# Mutating a minibinder against a Rhodotorula GSKIP domain-containing protein

Target, the GSKIP domain-containing protein from Rhodotorula: MPSTFAAGELEQALSEIPWGIRTHQLLPDDPSTPSAARAEIALLDDDESAVSVACAESGWAIVGSRGRCMKPGRSFDTLDDLLLAISPAFETARINKLMEKLAGVAQERGERAHDLHDEGPEAAHAP

Starting binder: SSLEELFEIIKELLSELIEEIRRVQGPGPDFDLEELRRISDPHELFKFILRLFDQIDPEILRDETVQELVEKLRDVLRDFREALKRR

Predicted complex (target, then binder):
């Protein structure tokens, strides 16, 4: 049932960070904890690393992991905080996202104006 | 040591940026330099940066000195990213 606030929070948080993860998969609800929503997140760090997270009103927690030893036991206020704690590649991706934001804000034009043309039609698609 | 040095350079650039925003903006809302001083964690620093740029009047961002500081900030953030990869 998509009537839980946790499921909406989980989906919203995941929708905001596709740039920082490899992929994600929503997990079935756990009948013993219907107030929490769960997802598995494949990390950018390598092809094998993944973490299972639970989102509840109390916050975010790691409930499983694969590939890397993850330290369980702490709640995080946001999914971003959780991923920053365990994924160096997410840290790097976040900086890249920040730099992209700053580039848009700066409206930089400098000496590299020669390659600001439209990237859609390349001169030729020569096989 | 490289990450610590870059972290402090980022904080210094942000302080300069906030001071320049104050100069260009004139009378108006201040940005919180004391909050910046208390930040000791890179995650909190990045949150601060995002919040700052969400709140800045876009017209202030057209100022030439503000733009120069933003470009320096981008350069240092790039170096910080590279240092993280080596960690």
């Amino acid at each position: 049932m998509p009537s839980t606030f946790a499921a909406g929070e989980l989906e919203q948080a995941l929708s905001e960070i596709p740039w920082g993860i490899r992929t994600h998969q929503l997990l079935p609800d756990d009948p013993s904890t219907p107030s929490a929503a769960r997802a598995e997140i494949a990390l950018l760090d390598d092809d094998e690393s993944a973490v299972s997270v639970a989102c509840a009103e109390s916050g975010w927690a790691i409930v499983g992991s694969r590939g890397r030893c993850m330290k369980p036991g702490r709640s995080f206020d946001t999914l971003d905080d959780l991923l920053l704690a365990i994924s160096p590649a997410f840290e790097t991706a976040r900086i890249n996202k920040l730099m992209e934001k700053l580039a848009g804000v700066a409206q930089e034009r400098g000496e590299r104006a020669h390659d600001l043309h439209d990237e859609g039609p390349e001169a030729a698609h020569a096989p | 040591s490289s990450l610590e040095e870059l972290f402090e350079i980022i904080k210094e650039l942000l302080s300069e940026l906030i001071e320049e925003i104050r100069r260009v903006q004139g009378p108006g809302p201040d940005f919180d330099l004391e909050e910046l001083r208390r930040i000791s964690d890179p995650h909190e620093l990045f949150k601060f940066i995002l919040r700052l740029f969400d709140q800045i009047d876009p017209e202030i961002l057209r100022d030439e000195t503000v733009q120069e500081l933003v470009e320096k900030l981008r350069d240092v953030l790039r170096d910080f990213r590279e240092a993280l990869k080596r960690r």

All structures and binding effects here are computed, and would need experiments to confirm them.

## Trial 1: glutamine 67 to asparagine

What happens when binder Gln67 is shortened to asparagine?

Prediction: Computed binding goes down. Gln67 hydrogen bonds to the backbone of target Ala106, which a shorter amide may not reach, though the mutant cannot be placed reliably enough to tell. The starting binder remains the parent sequence, the best so far, on which mutations are made.

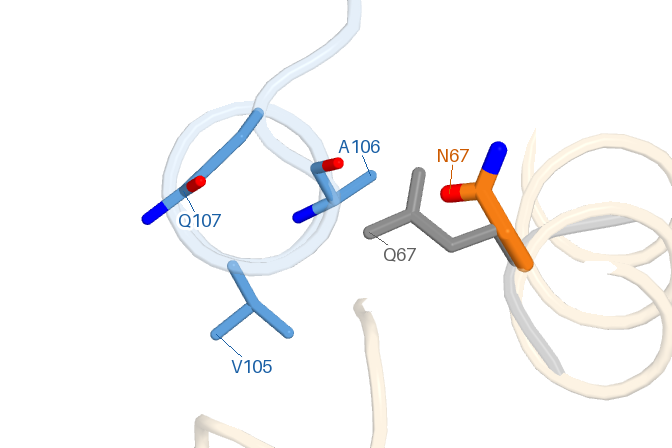
Glutamine 67 to asparagine, overlaid on the earlier pose, with the old side chain gray, the new one orange and target Val105, Ala106 and Gln107 blue. Here and below, any dashes link polar atoms that lie close in one sampled model; the discussion ignores those that don't recur across predictions.

## Trial 2: leucine 84 to arginine

What does a positive charge do at binder position 84?

Prediction: Predicted binding is essentially unchanged, and leucine stays. Leu84 rests against target Glu91, whereas arginine only grazes it despite their opposite charges. The binder shifts, gaining some contacts and losing others, which may cancel out.

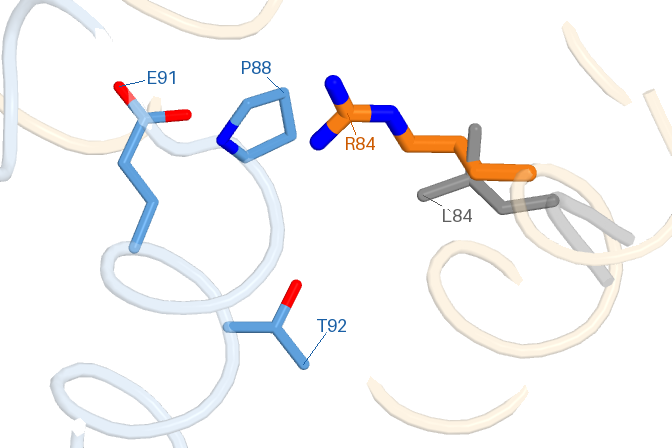
Leucine 84 to arginine near target Pro88, Glu91 and Thr92, with the old binder overlaid on the new pose.

## Trial 3: leucine 73 to isoleucine, arginine 81 to glycine

How does the binder respond to these two mutations in its fifth helix?

Prediction: The pair is predicted to diminish binding and is dropped. Binder Leu73 contacts target Leu102, while binder Arg81 lies along target Thr92 and Ile95 and hydrogen bonds to Asn96. Glycine removes that side chain and tends to loosen helices, but the mutant has no dependable pose, and either mutation could be responsible.

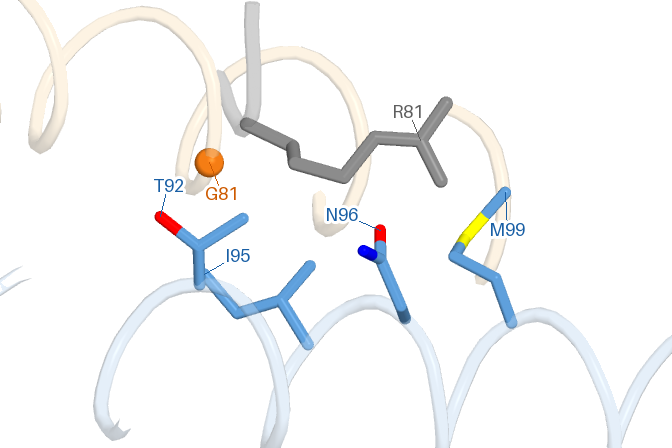
Arginine 81 to glycine beside target Thr92, Ile95, Asn96 and Met99.

## Trial 4: arginine 81 to lysine

What if binder Arg81 becomes lysine?

Prediction: Computed binding holds about level, and arginine is retained. Lysine keeps the packing against target Thr92 and Ile95 and the hydrogen bond to Asn96. Both residues offer a long carbon stem with a hydrogen-bonding tip, which seems to suit this site.

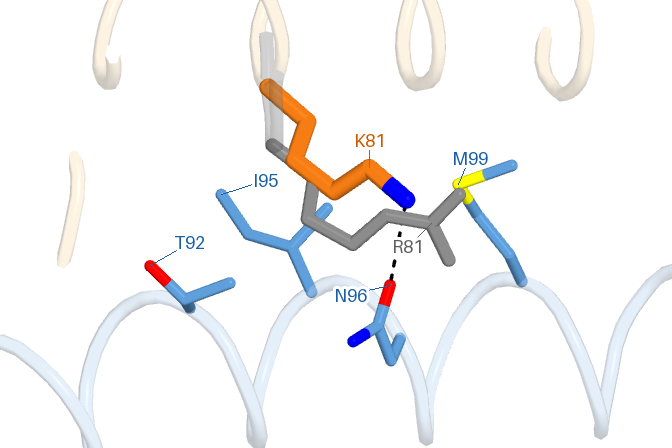
Arginine 81 to lysine beside target Thr92, Ile95, Asn96 and Met99.

## Trial 5: leucine 36 to valine

What follows from a smaller side chain at position 36, in the binder's second helix?

Prediction: Computed binding goes up sharply, and Val36 enters the parent sequence. Neither leucine nor valine touches the target consistently. Elsewhere, binder His43 gains packing and a hydrogen bond with target Glu91, and binder Lys47 settles against target Arg94. Valine may change how the neighboring third helix sits, but no direct contact explains the gain.

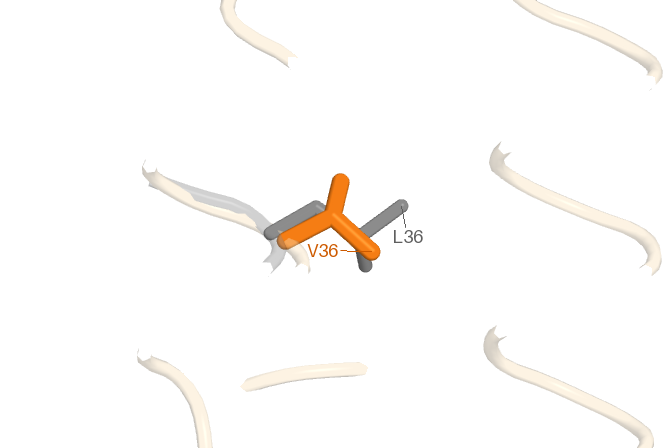
Leucine 36 to valine, with the old binder overlaid on the new pose and no target residue near enough to draw.

## Trial 6: leucine 61 to threonine, arginine 74 to tyrosine

How do a small polar residue at 61 and an aromatic one at 74 fare together?

Prediction: The pair comes out ahead in the prediction, and both mutations are carried forward. Binder Thr61 keeps leucine's contact with target Val105. Binder Tyr74 meets target Met99 and Leu102, where arginine meets Leu102 and Ala103. A ring plausibly suits that hydrophobic patch, although the two effects cannot be separated.

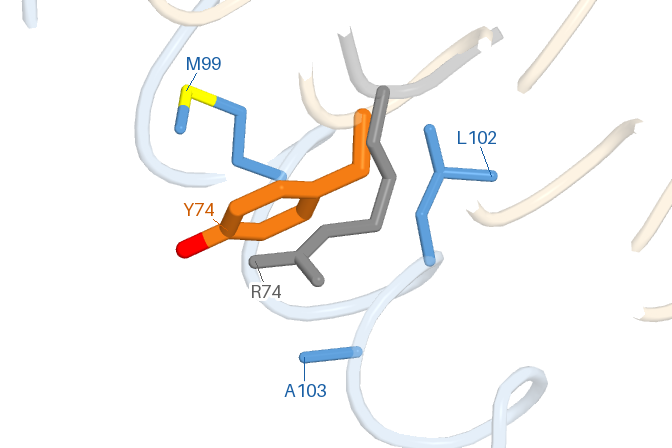
Arginine 74 to tyrosine beside target Met99, Leu102 and Ala103.

## Trial 7: threonine 61 to serine

What does removing the methyl group of binder Thr61 do?

Prediction: Predicted binding stays about the same, so threonine remains. Serine gives up the packing against target Val105 and hydrogen bonds to target Glu108 instead, apparently an even trade.

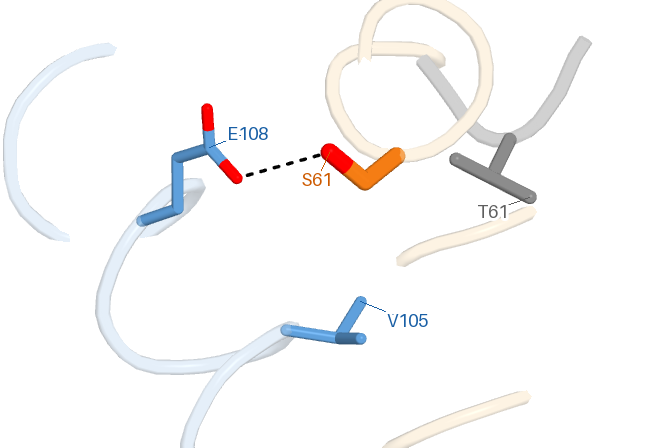
Threonine 61 to serine near target Val105 and Glu108.

## Trial 8: glutamate 71 to lysine

What happens when the charge at binder position 71 is reversed?

Prediction: The mutant is about as likely to bind, by the model, and is not kept. Glutamate brushes target Arg112, while lysine leans on target Leu116. Neither of these peripheral contacts appears decisive.

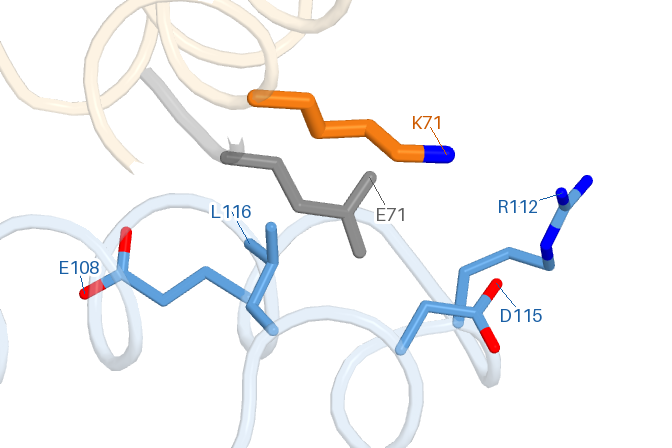
Glutamate 71 to lysine near target Glu108, Arg112, Asp115 and Leu116.

## Trial 9: phenylalanine 53 to leucine

How does leucine compare with the ring of binder Phe53?

Prediction: The two come out roughly level, and phenylalanine stays. The ring spans target Lys101, Leu102 and Val105, while leucine reaches only Leu102. New contacts elsewhere, including a hydrogen bond from binder Thr61 to target Arg112, may compensate.

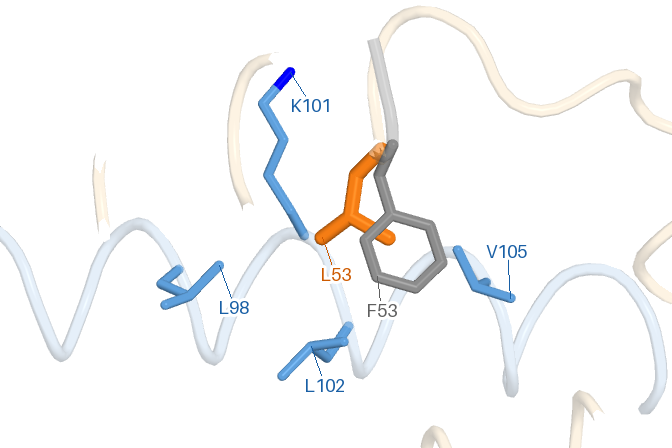
Phenylalanine 53 to leucine beside target Leu98, Lys101, Leu102 and Val105.

## Trial 10: glutamate 68 to glutamine, valine 70 to leucine

What comes of neutralizing binder position 68 while enlarging position 70?

Prediction: Predicted binding is greatly reduced, and neither mutation is kept. Position 68 has no lasting target contact in either form. Val70 touches target Leu102 and Val105, but leucine touches only Leu102, and binder His43 loses its hold on target Glu91. The larger side chain may fit poorly, though Gln68 could also contribute.

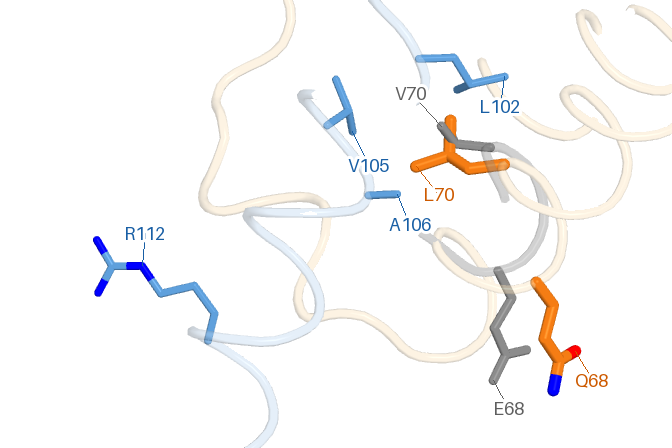
Valine 70 to leucine and glutamate 68 to glutamine, with target Leu102, Val105, Ala106 and Arg112.

## Trial 11: phenylalanine 53 to glutamine, aspartate 54 to tryptophan

What if binder position 53 turns polar and position 54 aromatic?

Prediction: Computed binding goes down steeply, and the parent sequence stands. In a shifted pose, Gln53 trades the ring's packing for contact with target Leu98 and a backbone hydrogen bond with Lys101. Binder Trp54 loses aspartate's salt bridge to target Lys101 and finds no stable partner. Losing hydrophobic cover and a charge pair together is a likely cause.

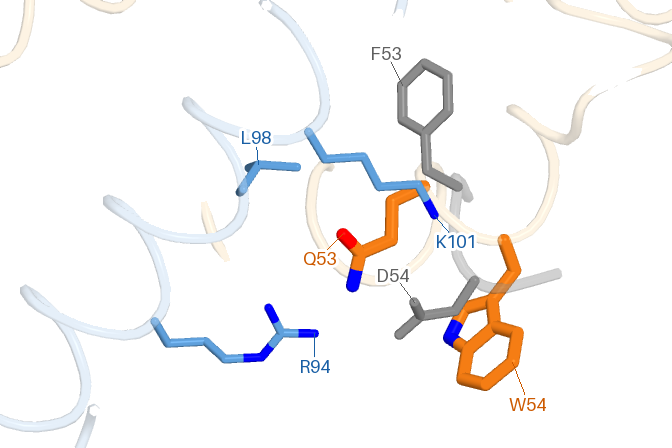
Phenylalanine 53 to glutamine and aspartate 54 to tryptophan near target Arg94, Leu98 and Lys101, with the old binder overlaid on the new pose.

## Trial 12: arginine 62 to leucine, leucine 84 to arginine

What happens when binder positions 62 and 84 swap residues?

Prediction: The mutant is less likely to bind, by the model, and is set aside. Leu62 skims target Glu108 and Arg112, where arginine has no regular contact. Binder Arg84 now forms a salt bridge with target Glu91, but binder His43 and Arg87 lose their bonds to it. The new bridge may simply displace existing partners, although its effect is not isolated here.

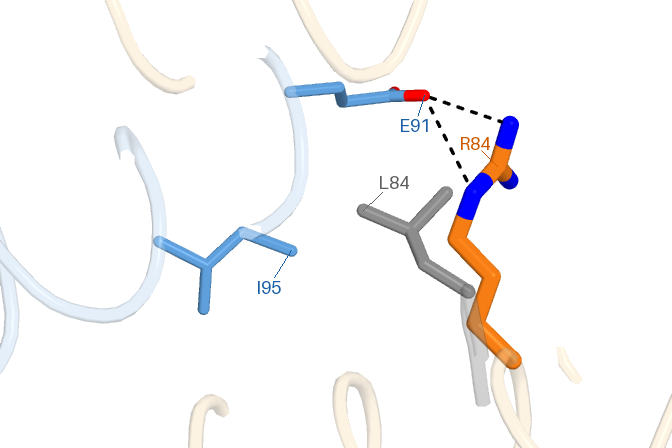
Leucine 84 to arginine beside target Glu91 and Ile95.

## Trial 13: arginine 62 to tyrosine

How does tyrosine fare at binder position 62?

Prediction: Computed binding hardly moves, and arginine stays. Tyrosine makes only glancing contact with target Glu108 and Arg109. Binder Glu71 gains a salt bridge to target Arg109, with no evident net benefit.

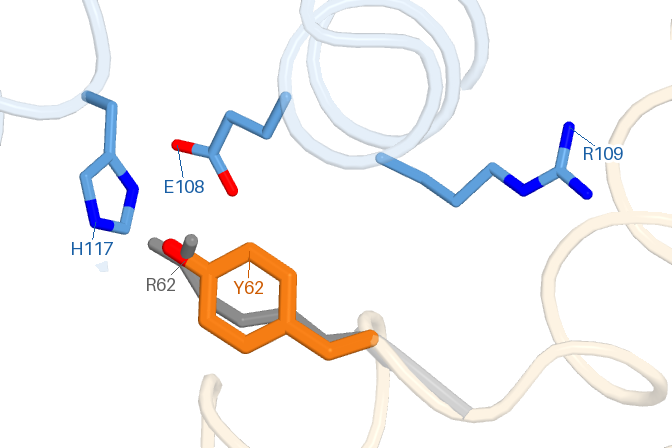
Arginine 62 to tyrosine near target Glu108, Arg109 and His117, with the old binder overlaid on the new pose.

## Trial 14: lysine 85 to glutamine

What does removing the charge of binder Lys85 do?

Prediction: Predicted binding is effectively unchanged, and lysine remains. Both side chains only just reach target Thr92, so there is probably little to gain or lose in this exchange.

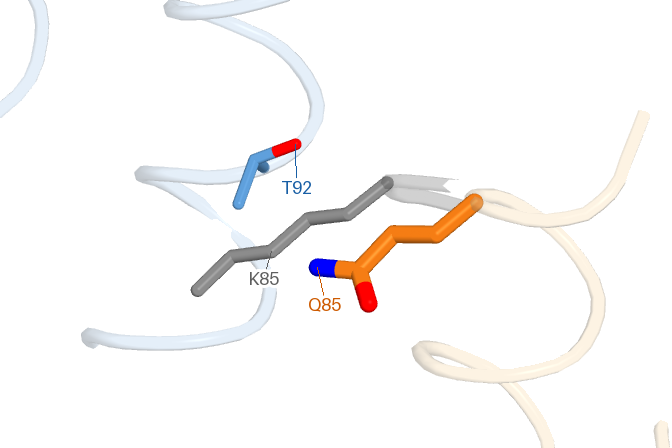
Lysine 85 to glutamine near target Thr92.

## Trial 15: phenylalanine 46 to glutamate, leucine 77 to phenylalanine

How do an acid at binder position 46 and a ring at 77 combine?

Prediction: The pair comes out far behind in the prediction and is discarded. Phe46 covers target Arg94, Ile95 and Leu98, but glutamate retains only Ile95. Binder Phe77 adds target Ile95 to leucine's contacts with Leu98 and Met99, while binder Phe53 loses target Lys101 and Val105. A charge on this hydrophobic surface is probably costly, and crowding by the new ring may also matter.

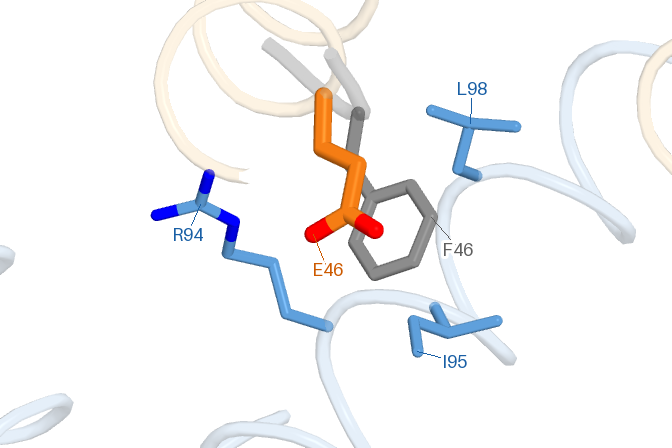
Phenylalanine 46 to glutamate beside target Arg94, Ile95 and Leu98.

## Trial 16: histidine 43 to glutamine

What happens when a flexible amide replaces the ring of binder His43?

Prediction: The mutation is predicted to boost binding and joins the parent sequence. Histidine contacts target Leu84 and Glu91, hydrogen bonding to the latter. Glutamine keeps both neighbors, bonds to the backbone of Glu91, and adds packing and a hydrogen bond with target Arg94. Its amide can donate and accept hydrogen bonds at once, which may let it link the two. An unfavorable approach between binder Glu44 and target Asp81 also disappears, though binder Lys47 now sits near the like charge of target Arg94.

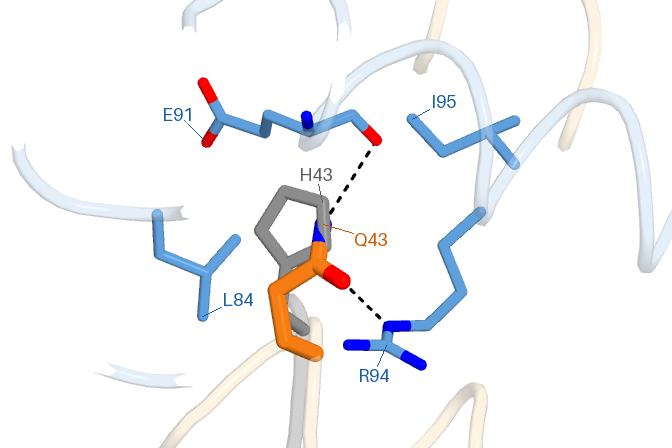
Histidine 43 to glutamine beside target Leu84, Glu91, Arg94 and Ile95.

## Trial 17: arginine 81 to lysine

How does lysine at binder position 81 behave in the updated parent sequence?

Prediction: Computed binding is again about level, and arginine stays. Lysine preserves the contacts with target Thr92, Ile95 and Asn96, and loses arginine's contact with Met99 at little apparent cost.

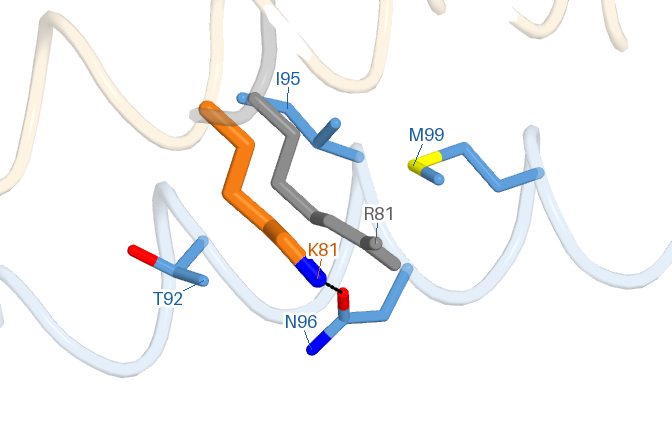
Arginine 81 to lysine beside target Thr92, Ile95, Asn96 and Met99.

## The resulting design

The best design overall carries leucine 36 to valine, histidine 43 to glutamine, leucine 61 to threonine and arginine 74 to tyrosine. Its predicted binding is greatly improved over the start.

Final binder: SSLEELFEIIKELLSELIEEIRRVQGPGPDFDLEEVRRISDPQELFKFILRLFDQIDPEITRDETVQELVEKLYDVLRDFREALKRR

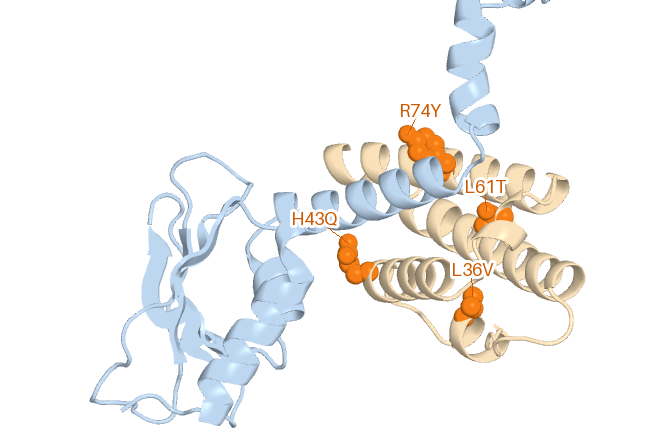
The final complex, with the target pale blue, the binder pale orange and the mutated side chains as orange spheres.

## What does this target want from a binder?

The predictions favor hydrophobic cover along the target helix bearing Ile95, Leu98, Met99, Leu102 and Val105. The binder supplies it with Phe46, Ile49, Leu50 and Phe53 from one helix and Val70, Leu73, Tyr74, Leu77 and Phe80 from another, with leucine tolerated at 53. Away from the interface, valine is strongly favored over leucine at 36.

Around this core, the predictions favor polar side chains that reach specific partners: glutamine at binder position 43 for target Glu91 and Arg94, glutamine at 67 for the target backbone, and arginine or lysine at 81 for target Asn96. The best design also keeps salt bridges from binder Asp54 to target Lys101 and from binder Arg87 to target Glu91. Threonine or serine serves at binder position 61, and the single mutations at 62, 71 and 85 make little difference.

The predictions argue against shortening binder Gln67. They also suggest avoiding a charge at 46, extra bulk at 70, glycine at 81, the joint loss of Phe53 and Asp54, and displacing the partners of target Glu91, although each of those cautions rests on paired mutations.